Side-chain changes in a minibinder for a 2Fe-2S ferredoxin-type protein

A phenylalanine projects from the amino-terminal loop of the target, a 2Fe-2S ferredoxin-type domain-containing protein from an Acidobacteriota bacterium. With nearby aromatic, polar and charged residues, it forms the site addressed by a helical minibinder of 66 residues. All structures described here, and every gain, loss or absence of effect, are computed estimates rather than measurements.

Target sequence: MSDFYEPWEKLIRLVILGRAFEVPEKNILLRQLQYISEDIGMGRYCWNGECRYCEVHFEKPGDPTQYPGLACRVRGTDGMRLTKLAPEVRYNLSDALAAAPPEEDAPEPSPRPSTPPAD

Starting binder sequence: SEVEKIKKELEEFIKEAAKKDKKKVNFLWGGLQEKYPEINHPGISAEELQEYKDLFKKETEIVLNQ

Predicted complex (target, then binder):
Amino acid sequence: MSDFYEPWEKLIRLVILGRAFEVPEKNILLRQLQYISEDIGMGRYCWNGECRYCEVHFEKPGDPTQYPGLACRVRGTDGMRLTKLAPEVRYNLSDALAAAPPEEDAPEPSPRPSTPPAD
Amino acid sequence: SEVEKIKKELEEFIKEAAKKDKKKVNFLWGGLQEKYPEINHPGISAEELQEYKDLFKKETEIVLNQ
Repeated sequence: MSDFYEPWEKLIRLVILGRAFEVPEKNILLRQLQYISEDIGMGRYCWNGECRYCEVHFEKPGDPTQYPGLACRVRGTDGMRLTKLAPEVRYNLSDALAAAPPEEDAPEPSPRPSTPPAD
Repeated sequence: SEVEKIKKELEEFIKEAAKKDKKKVNFLWGGLQEKYPEINHPGISAEELQEYKDLFKKETEIVLNQ
């Protein structure tokens, strides 16, 4: 078994600039971004909090405050919304953002029960 | 430079491996970079980077052959 591959148990919703993604729970945000975009893995990130290339601004559900943070230090949580991206991050996510559905069109988190009764 | 050559070889390996399972490979590579941030340090030696490349290739083959 690999020491570096941790099978995820659950995918959570991450919204980036209005686009919906599903990423592994219980991980630092930068690793979650790399999960959805190969280009993040080729980016110039220090992964140890010393640079600002991974800087983002984010909101959490139920809290309208915009927080700055470093993606290599912040854990992505269900429903988190990234509202501003440092240039390196935005560039490395450009293809993923173009391919992702708008948040309003994203499928409901699974599993979903069958259609509610007609009555 | 030798470091740049090794980085290019690593990028090519990641892209080729990702054809089998992009999300697994991306997640594995992120895990390695999280554990060993020196991979991305501008002063990394070619010897160190080669060791990390070899480690990643070994781990990738284990994960993709599960």

Every change is made in the binder. Each variant is built from and compared with the working design, the best design up to that point, which is initially the starting sequence.

The change p.Phe27Glu alters a helix 2 residue whose ring lies among target Tyr5, Trp8, Pro24, Asn27, Arg31 and Tyr35, and whose backbone hydrogen-bonds to that arginine. By the model's reckoning, the variant is a far weaker binder than the working design. No reliable bound arrangement emerges, probably because a carboxylate is costly to bury and cannot fill this largely aromatic pocket.

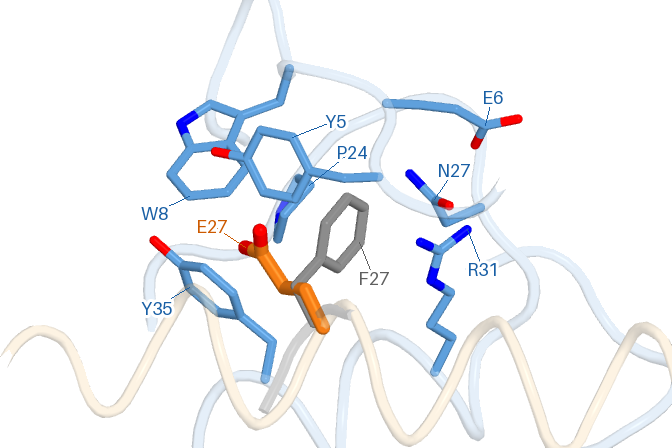
The p.Phe27Glu variant overlaid on the earlier pose, with the old side chain gray, the new one orange, and target residues including Trp8 and Tyr35 blue. Dashes in these pictures mark polar contacts in a single prediction; the description keeps to bonds found in a majority of the models.

In p.Gln33Lys, lysine replaces a helix 2 glutamine that hydrogen-bonds to target Gln34 and rests against target Trp47. In the calculation, this appears to compromise binding. Lysine keeps the tryptophan contact but bonds to the backbone of target Gly41 instead. Contacts shift elsewhere too, and the lost bond from binder Asn40 to the backbone of target Tyr45 is among them, but no single cause is evident.

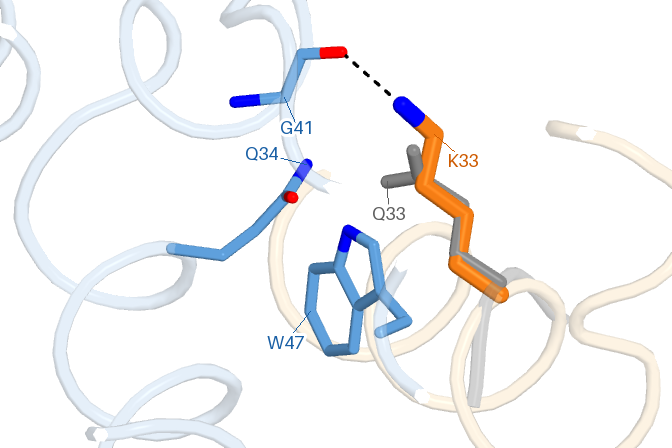
The p.Gln33Lys change beside target Gln34, Gly41 and Trp47.

The p.Phe27Thr variant puts a small, branched residue in place of the ring that reaches target Trp8 and Tyr35. The modelled complex seems much more loosely bound. The binder finds no dependable position, plausibly because threonine leaves most of the pocket empty and suits a helix poorly.

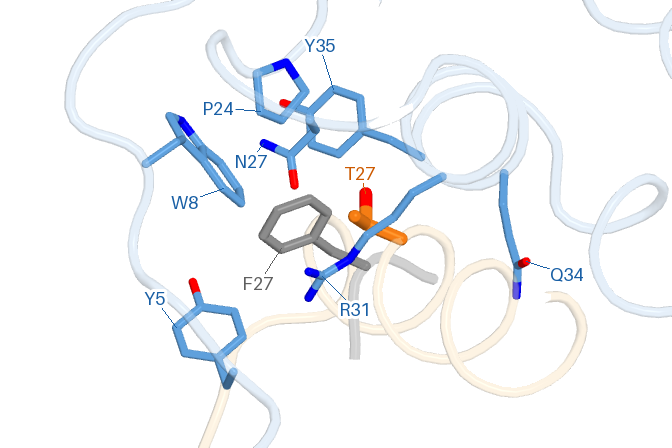
The p.Phe27Thr variant overlaid on the earlier pose near target Tyr5, Trp8 and Tyr35.

Binder Glu34, in helix 2, lies against target Ile28 and Trp47 and forms a salt bridge with target Arg31; p.Glu34Asp shortens it by one methylene. The prediction, in short, is much worse binding. The binding mode becomes uncertain even though the charge is preserved, which suggests that reach or glutamate's greater helix preference matters here.

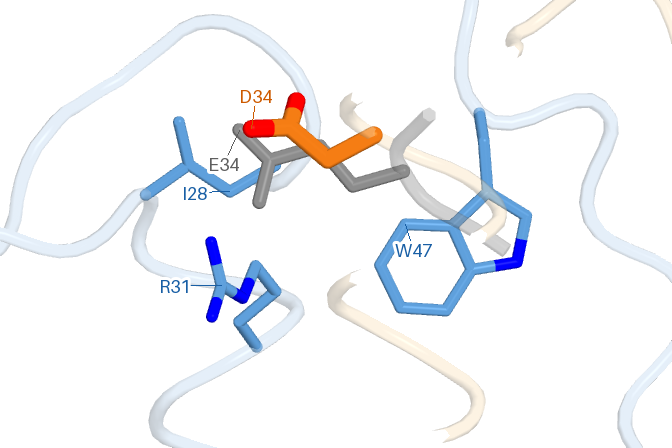
The p.Glu34Asp change with target Ile28, Arg31 and Trp47.

The change p.Leu28Thr replaces a helix 2 leucine that sits against target Phe4 and Tyr5. The variant's predicted grip on the target is far looser than before. No trustworthy placement results, and the shorter, more polar threonine presumably covers these rings poorly.

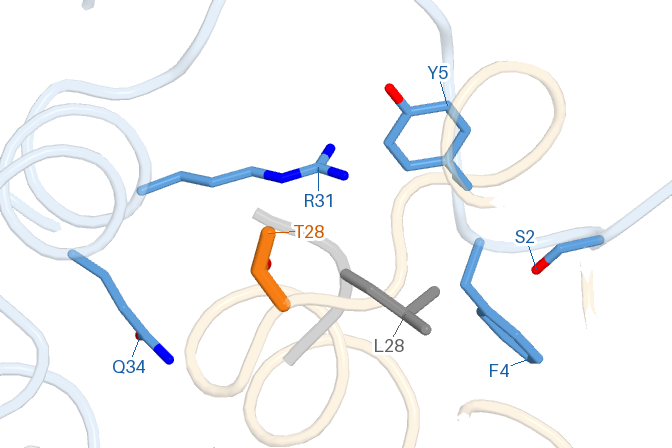
The p.Leu28Thr variant overlaid on the earlier pose beside target Phe4 and Tyr5.

With p.Phe27Leu, an aliphatic side chain replaces the ring in the pocket around target Trp8 and Pro24. Computed binding suffers greatly. Leucine still meets target Tyr5, Trp8, Arg31 and Tyr35 and keeps the backbone hydrogen bond, but it no longer reaches target Pro24 or Asn27. Hydrophobicity alone seems insufficient without the length and flat face of the ring.

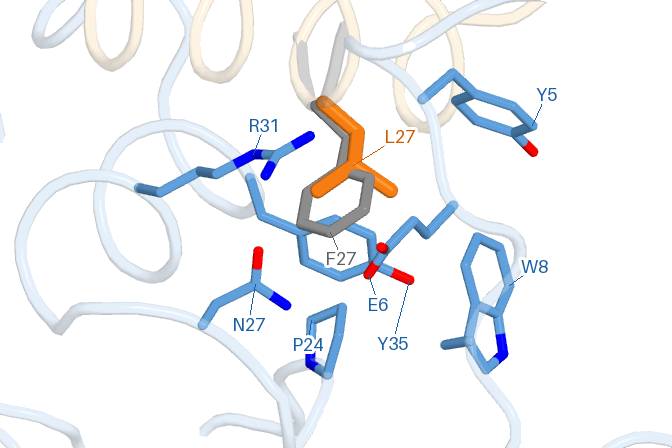
The p.Phe27Leu change among target Trp8, Pro24, Asn27 and Tyr35.

In helix 1, p.Glu11Pro replaces a glutamate that leans on target Met42. The model rates this variant a weaker binder than the working design. Proline retains the methionine contact, so the cost may lie in the helix, to which proline cannot donate a backbone hydrogen bond.

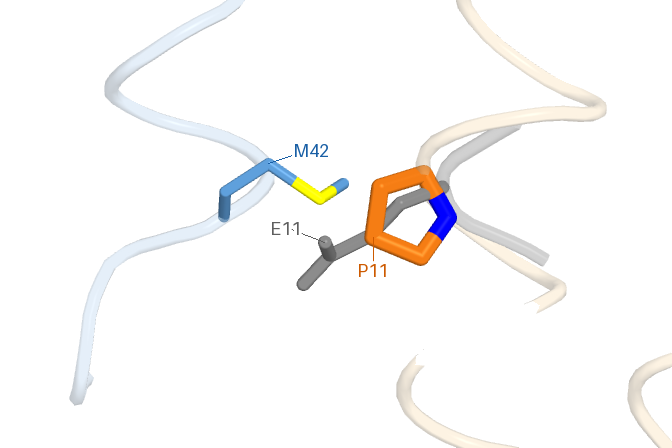
The p.Glu11Pro change next to target Met42.

The paired change p.Leu28Phe + p.Leu32Phe enlarges two helix 2 leucines that touch target Phe4, the first also touching target Tyr5. As computed, the pair appears to impair binding. Both rings keep those partners, but binder Phe27 loses target Tyr5, and binder Asn40 loses its bond to target Tyr45. The added bulk may displace neighbouring residues, although neither change can be blamed individually.

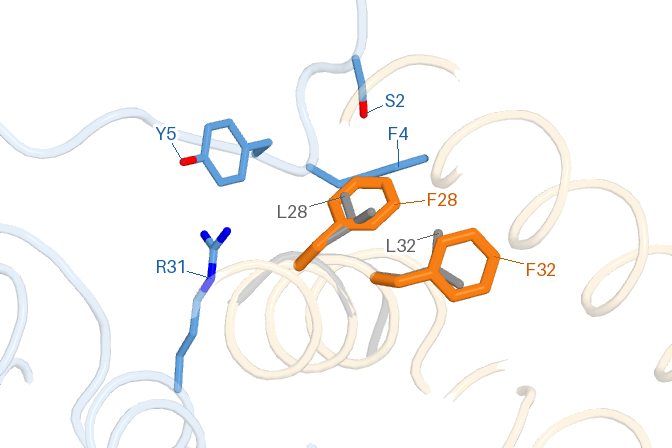
The p.Leu28Phe + p.Leu32Phe changes with target Phe4 and Tyr5.

The p.Phe27Tyr variant adds a hydroxyl to the ring that contacts target Asn27 and the surrounding aromatics. The predicted complex seems more loosely bound. Tyrosine preserves the other pocket contacts and hydrogen-bonds to target Asn27. The retained ring probably makes the loss milder than with leucine, while the new bond may not repay stripping water from the hydroxyl.

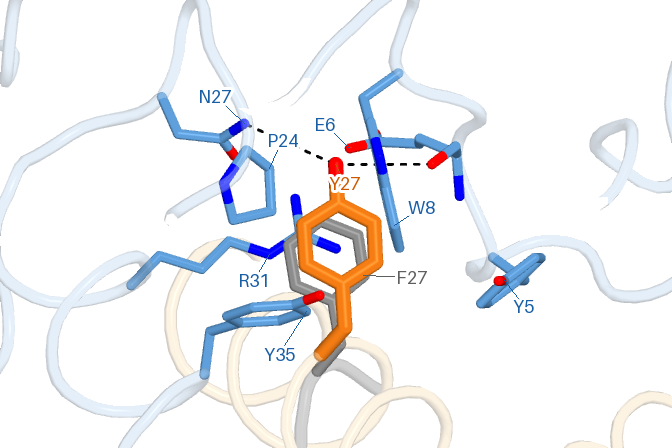
The p.Phe27Tyr change among target Trp8, Asn27 and Tyr35.

Binder Lys15, in helix 1, only grazes target Glu38, and p.Lys15Asp reverses its charge. In brief, worse binding is expected. Aspartate now lies close to the like-charged glutamate, and binder Lys24, Lys35 and Tyr36 lose contacts with the target's amino-terminal loop. Repulsion at the rim may shift the binder as a whole.

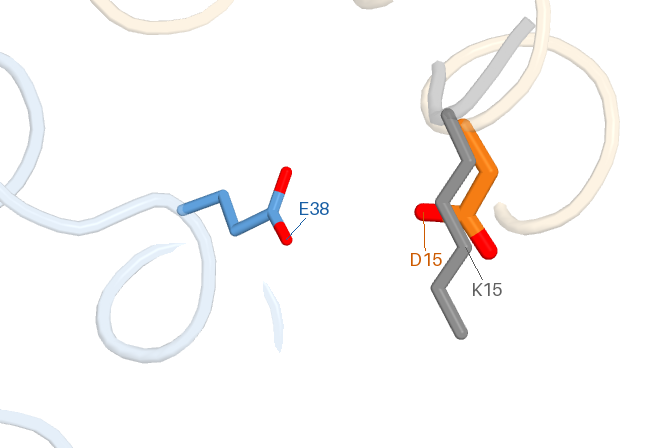
The p.Lys15Asp change near target Glu38.

The variant p.Gly31Asp + p.Val63Met alters a helix 2 glycine that lightly brushes target Phe4 and Arg31, together with a helix 3 valine that rests on target Tyr5. Its modelled grip is much looser than before. No credible complex remains to inspect. Aspartate may be too large and polar for the space above the glycine, but a contribution from methionine cannot be excluded.

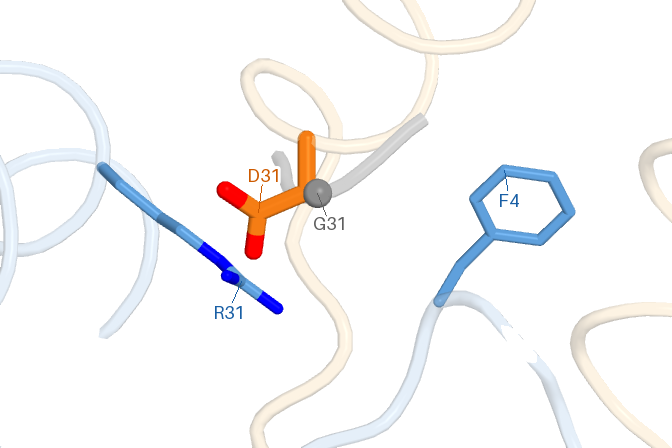
The p.Gly31Asp change overlaid on the earlier pose with target Phe4 and Arg31.

The change p.Asn26Phe removes a helix 2 amide that hydrogen-bonds to the backbone of target Gln34 and adjoins target Tyr35 and Glu38. Predicted binding suffers severely. The binder cannot be placed with confidence, likely because the ring cannot make that bond and crowds the target helix.

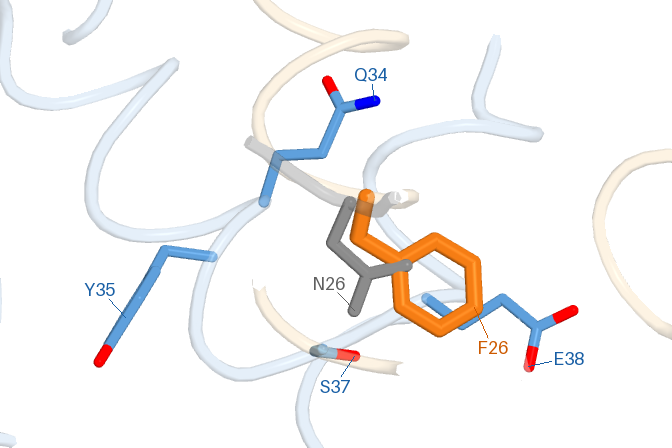
The p.Asn26Phe variant overlaid on the earlier pose near target Gln34, Tyr35 and Glu38.

In p.Trp29Arg, arginine replaces a helix 2 tryptophan that lies on target Gly41 and hydrogen-bonds to its backbone. By the model's estimate, the variant is a stronger binder, and it becomes the working design. Arginine touches the glycine without the hydrogen bond. Elsewhere, binder Lys22 gains a salt bridge to target Glu38 and binder Phe56 reaches target Phe4, while some contacts lapse, including the bond from binder Gln33 to target Gln34. The flexible side chain may let the binder settle more favorably.

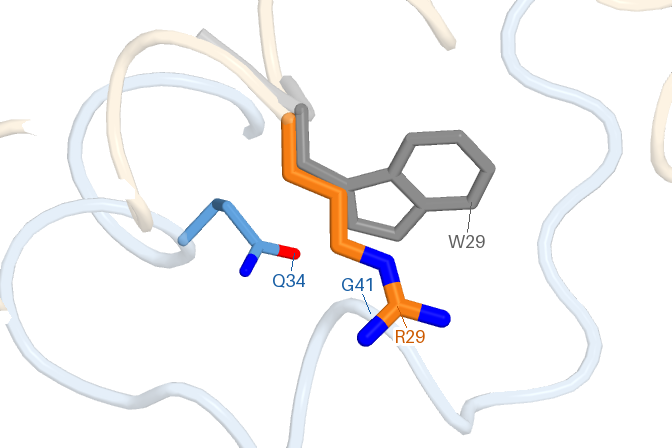
The p.Trp29Arg change beside target Gln34 and Gly41.

On this background, p.Gln33Lys replaces a glutamine that now bonds to the backbone of target Gly41 while still touching target Trp47. In the calculation, the change appears to be neutral, and it is not kept. Lysine reproduces both contacts, although binder Asn40 again loses its bond. The same change may have been costly earlier because glutamine then had a bond to target Gln34 to give up.

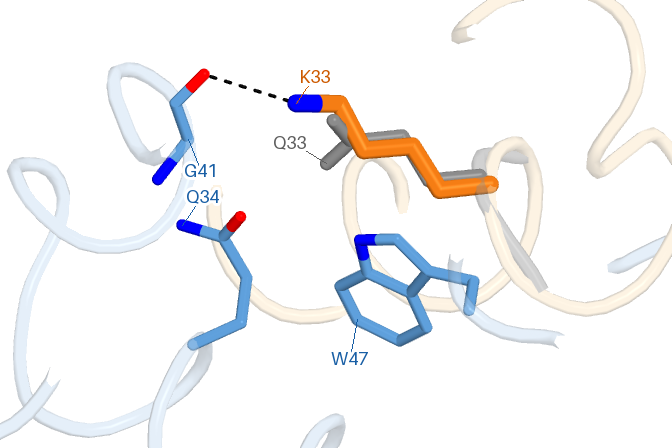
The p.Gln33Lys change with target Gln34, Gly41 and Trp47.

The change p.Leu55Tyr replaces a helix 3 leucine in contact with target Phe4. The modelled complex seems more tightly bound, and the change is carried forward. Tyrosine keeps that contact, lies against target Asp3, and hydrogen-bonds to both its side chain and its backbone. Binder Tyr36 also gains a bond to this aspartate. Together these gains plausibly outweigh a lost bond between binder Glu59 and target Ser2.

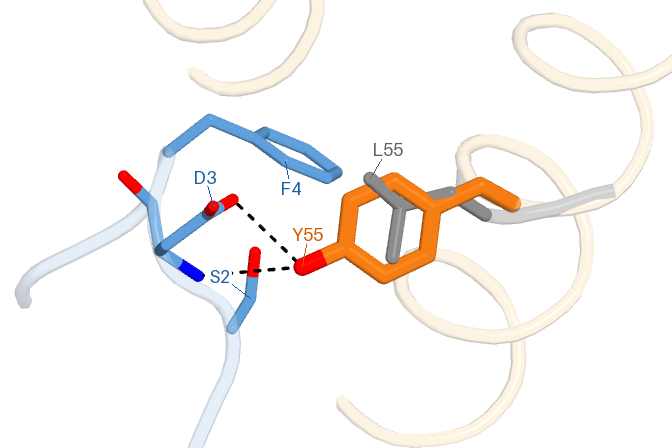
The p.Leu55Tyr change beside target Ser2, Asp3 and Phe4.

Further along helix 3, p.Val63Glu puts an acid where valine meets target Tyr5. The variant's computed grip is far looser than before. Glutamate turns to target Ser2 and bonds to its backbone, while neither it nor binder Lys24 now touches target Tyr5. An exposed hydrogen bond is probably poor compensation for uncovering that ring.

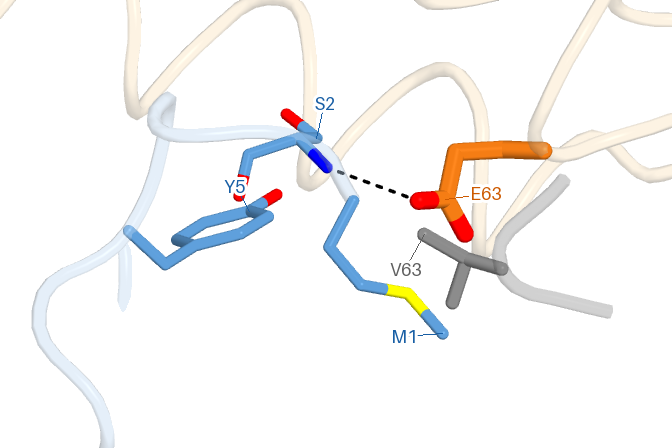
The p.Val63Glu change with target Met1, Ser2 and Tyr5.

The p.Phe27Met variant substitutes a flexible thioether for the ring seated among target Tyr5, Trp8 and Tyr35. Binding is predicted to suffer heavily. No well-defined complex is obtained, again suggesting that this pocket needs a rigid aromatic shape as well as a nonpolar surface.

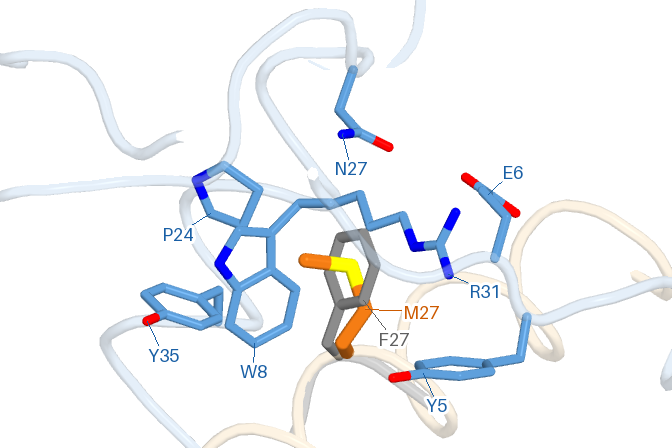
The p.Phe27Met variant overlaid on the earlier pose among target Tyr5, Trp8 and Tyr35.

The change p.Glu11Asp shortens the helix 1 residue that touches target Met42. The model judges the variant a weaker binder than the working design. Aspartate makes no lasting target contact, and binder Lys24 loses target Tyr5, although binder Gln33 and Glu59 regain hydrogen bonds. Since proline kept the methionine contact and also fared worse, helix stability may matter here alongside reach.

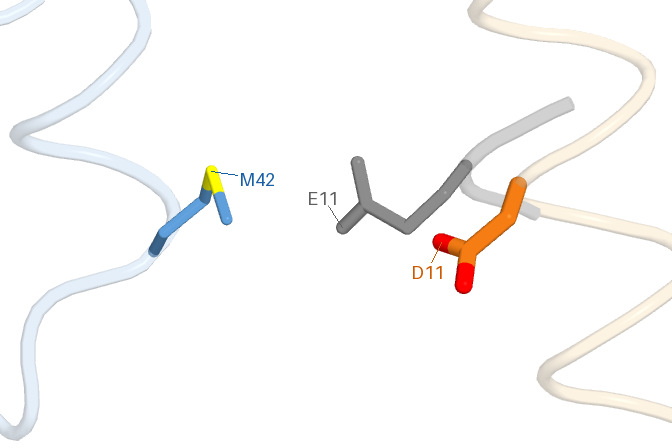
The p.Glu11Asp change near target Met42.

The variant p.Lys7Glu + p.Tyr52Phe alters residues in helices 1 and 3, respectively, neither of which steadily contacts the target. As computed, the pair appears to boost binding, and both changes are kept. The new residues also stay off the interface, and the only added contact is between binder Asn26 and target Gln34. The contacts do not readily explain the gain, and neither change can be credited alone.

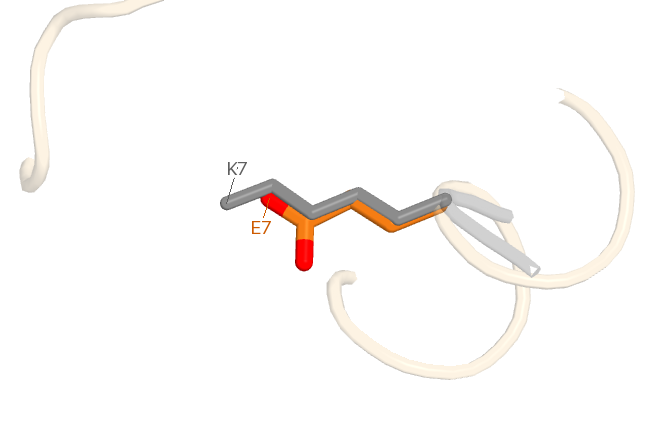
The p.Lys7Glu change, with no target residue near enough to be drawn.

The best design overall carries p.Lys7Glu + p.Trp29Arg + p.Tyr52Phe + p.Leu55Tyr. It is predicted to bind far better than the starting design, and its interface is modelled with confidence.

Final binder sequence: SEVEKIEKELEEFIKEAAKKDKKKVNFLRGGLQEKYPEINHPGISAEELQEFKDYFKKETEIVLNQ

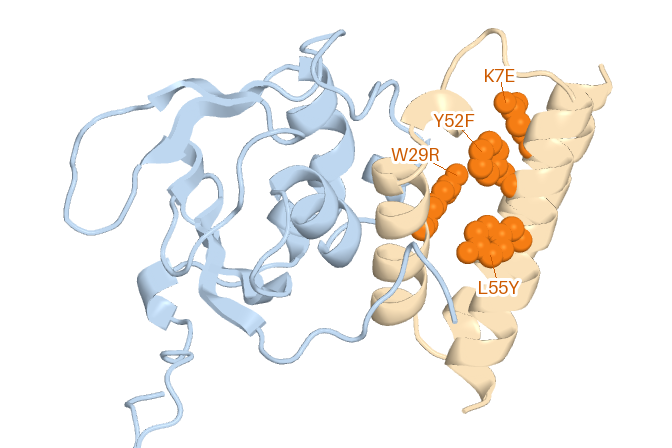
The whole final complex, with the target pale blue, the binder pale orange, and side chains that differ from the start as orange spheres.

The predictions favor an interface carried by binder helix 2. Its anchor is Phe27, which fills the pocket around target Trp8 and Tyr35 better than any replacement tried. Beside it, they favor a small amide at binder position 26 to bond with the target backbone, and the full length of glutamate at position 34 against target Ile28 and Trp47. Target Phe4 and Tyr5 are best served by moderately sized nonpolar residues, namely binder Leu28, Leu32 and Val63, with glycine retained at position 31, although positions 31 and 32 were changed only in pairs. At the edges, the predictions prefer arginine to tryptophan at binder position 29, and a tyrosine at position 55 that both touches target Phe4 and bonds to target Asp3. Binder Glu7 and Phe52 are supported only together. The predictions disfavor an acid near target Glu38 or in place of the valine on target Tyr5, a bulky ring at binder position 26 or at both 28 and 32, and proline or aspartate at position 11.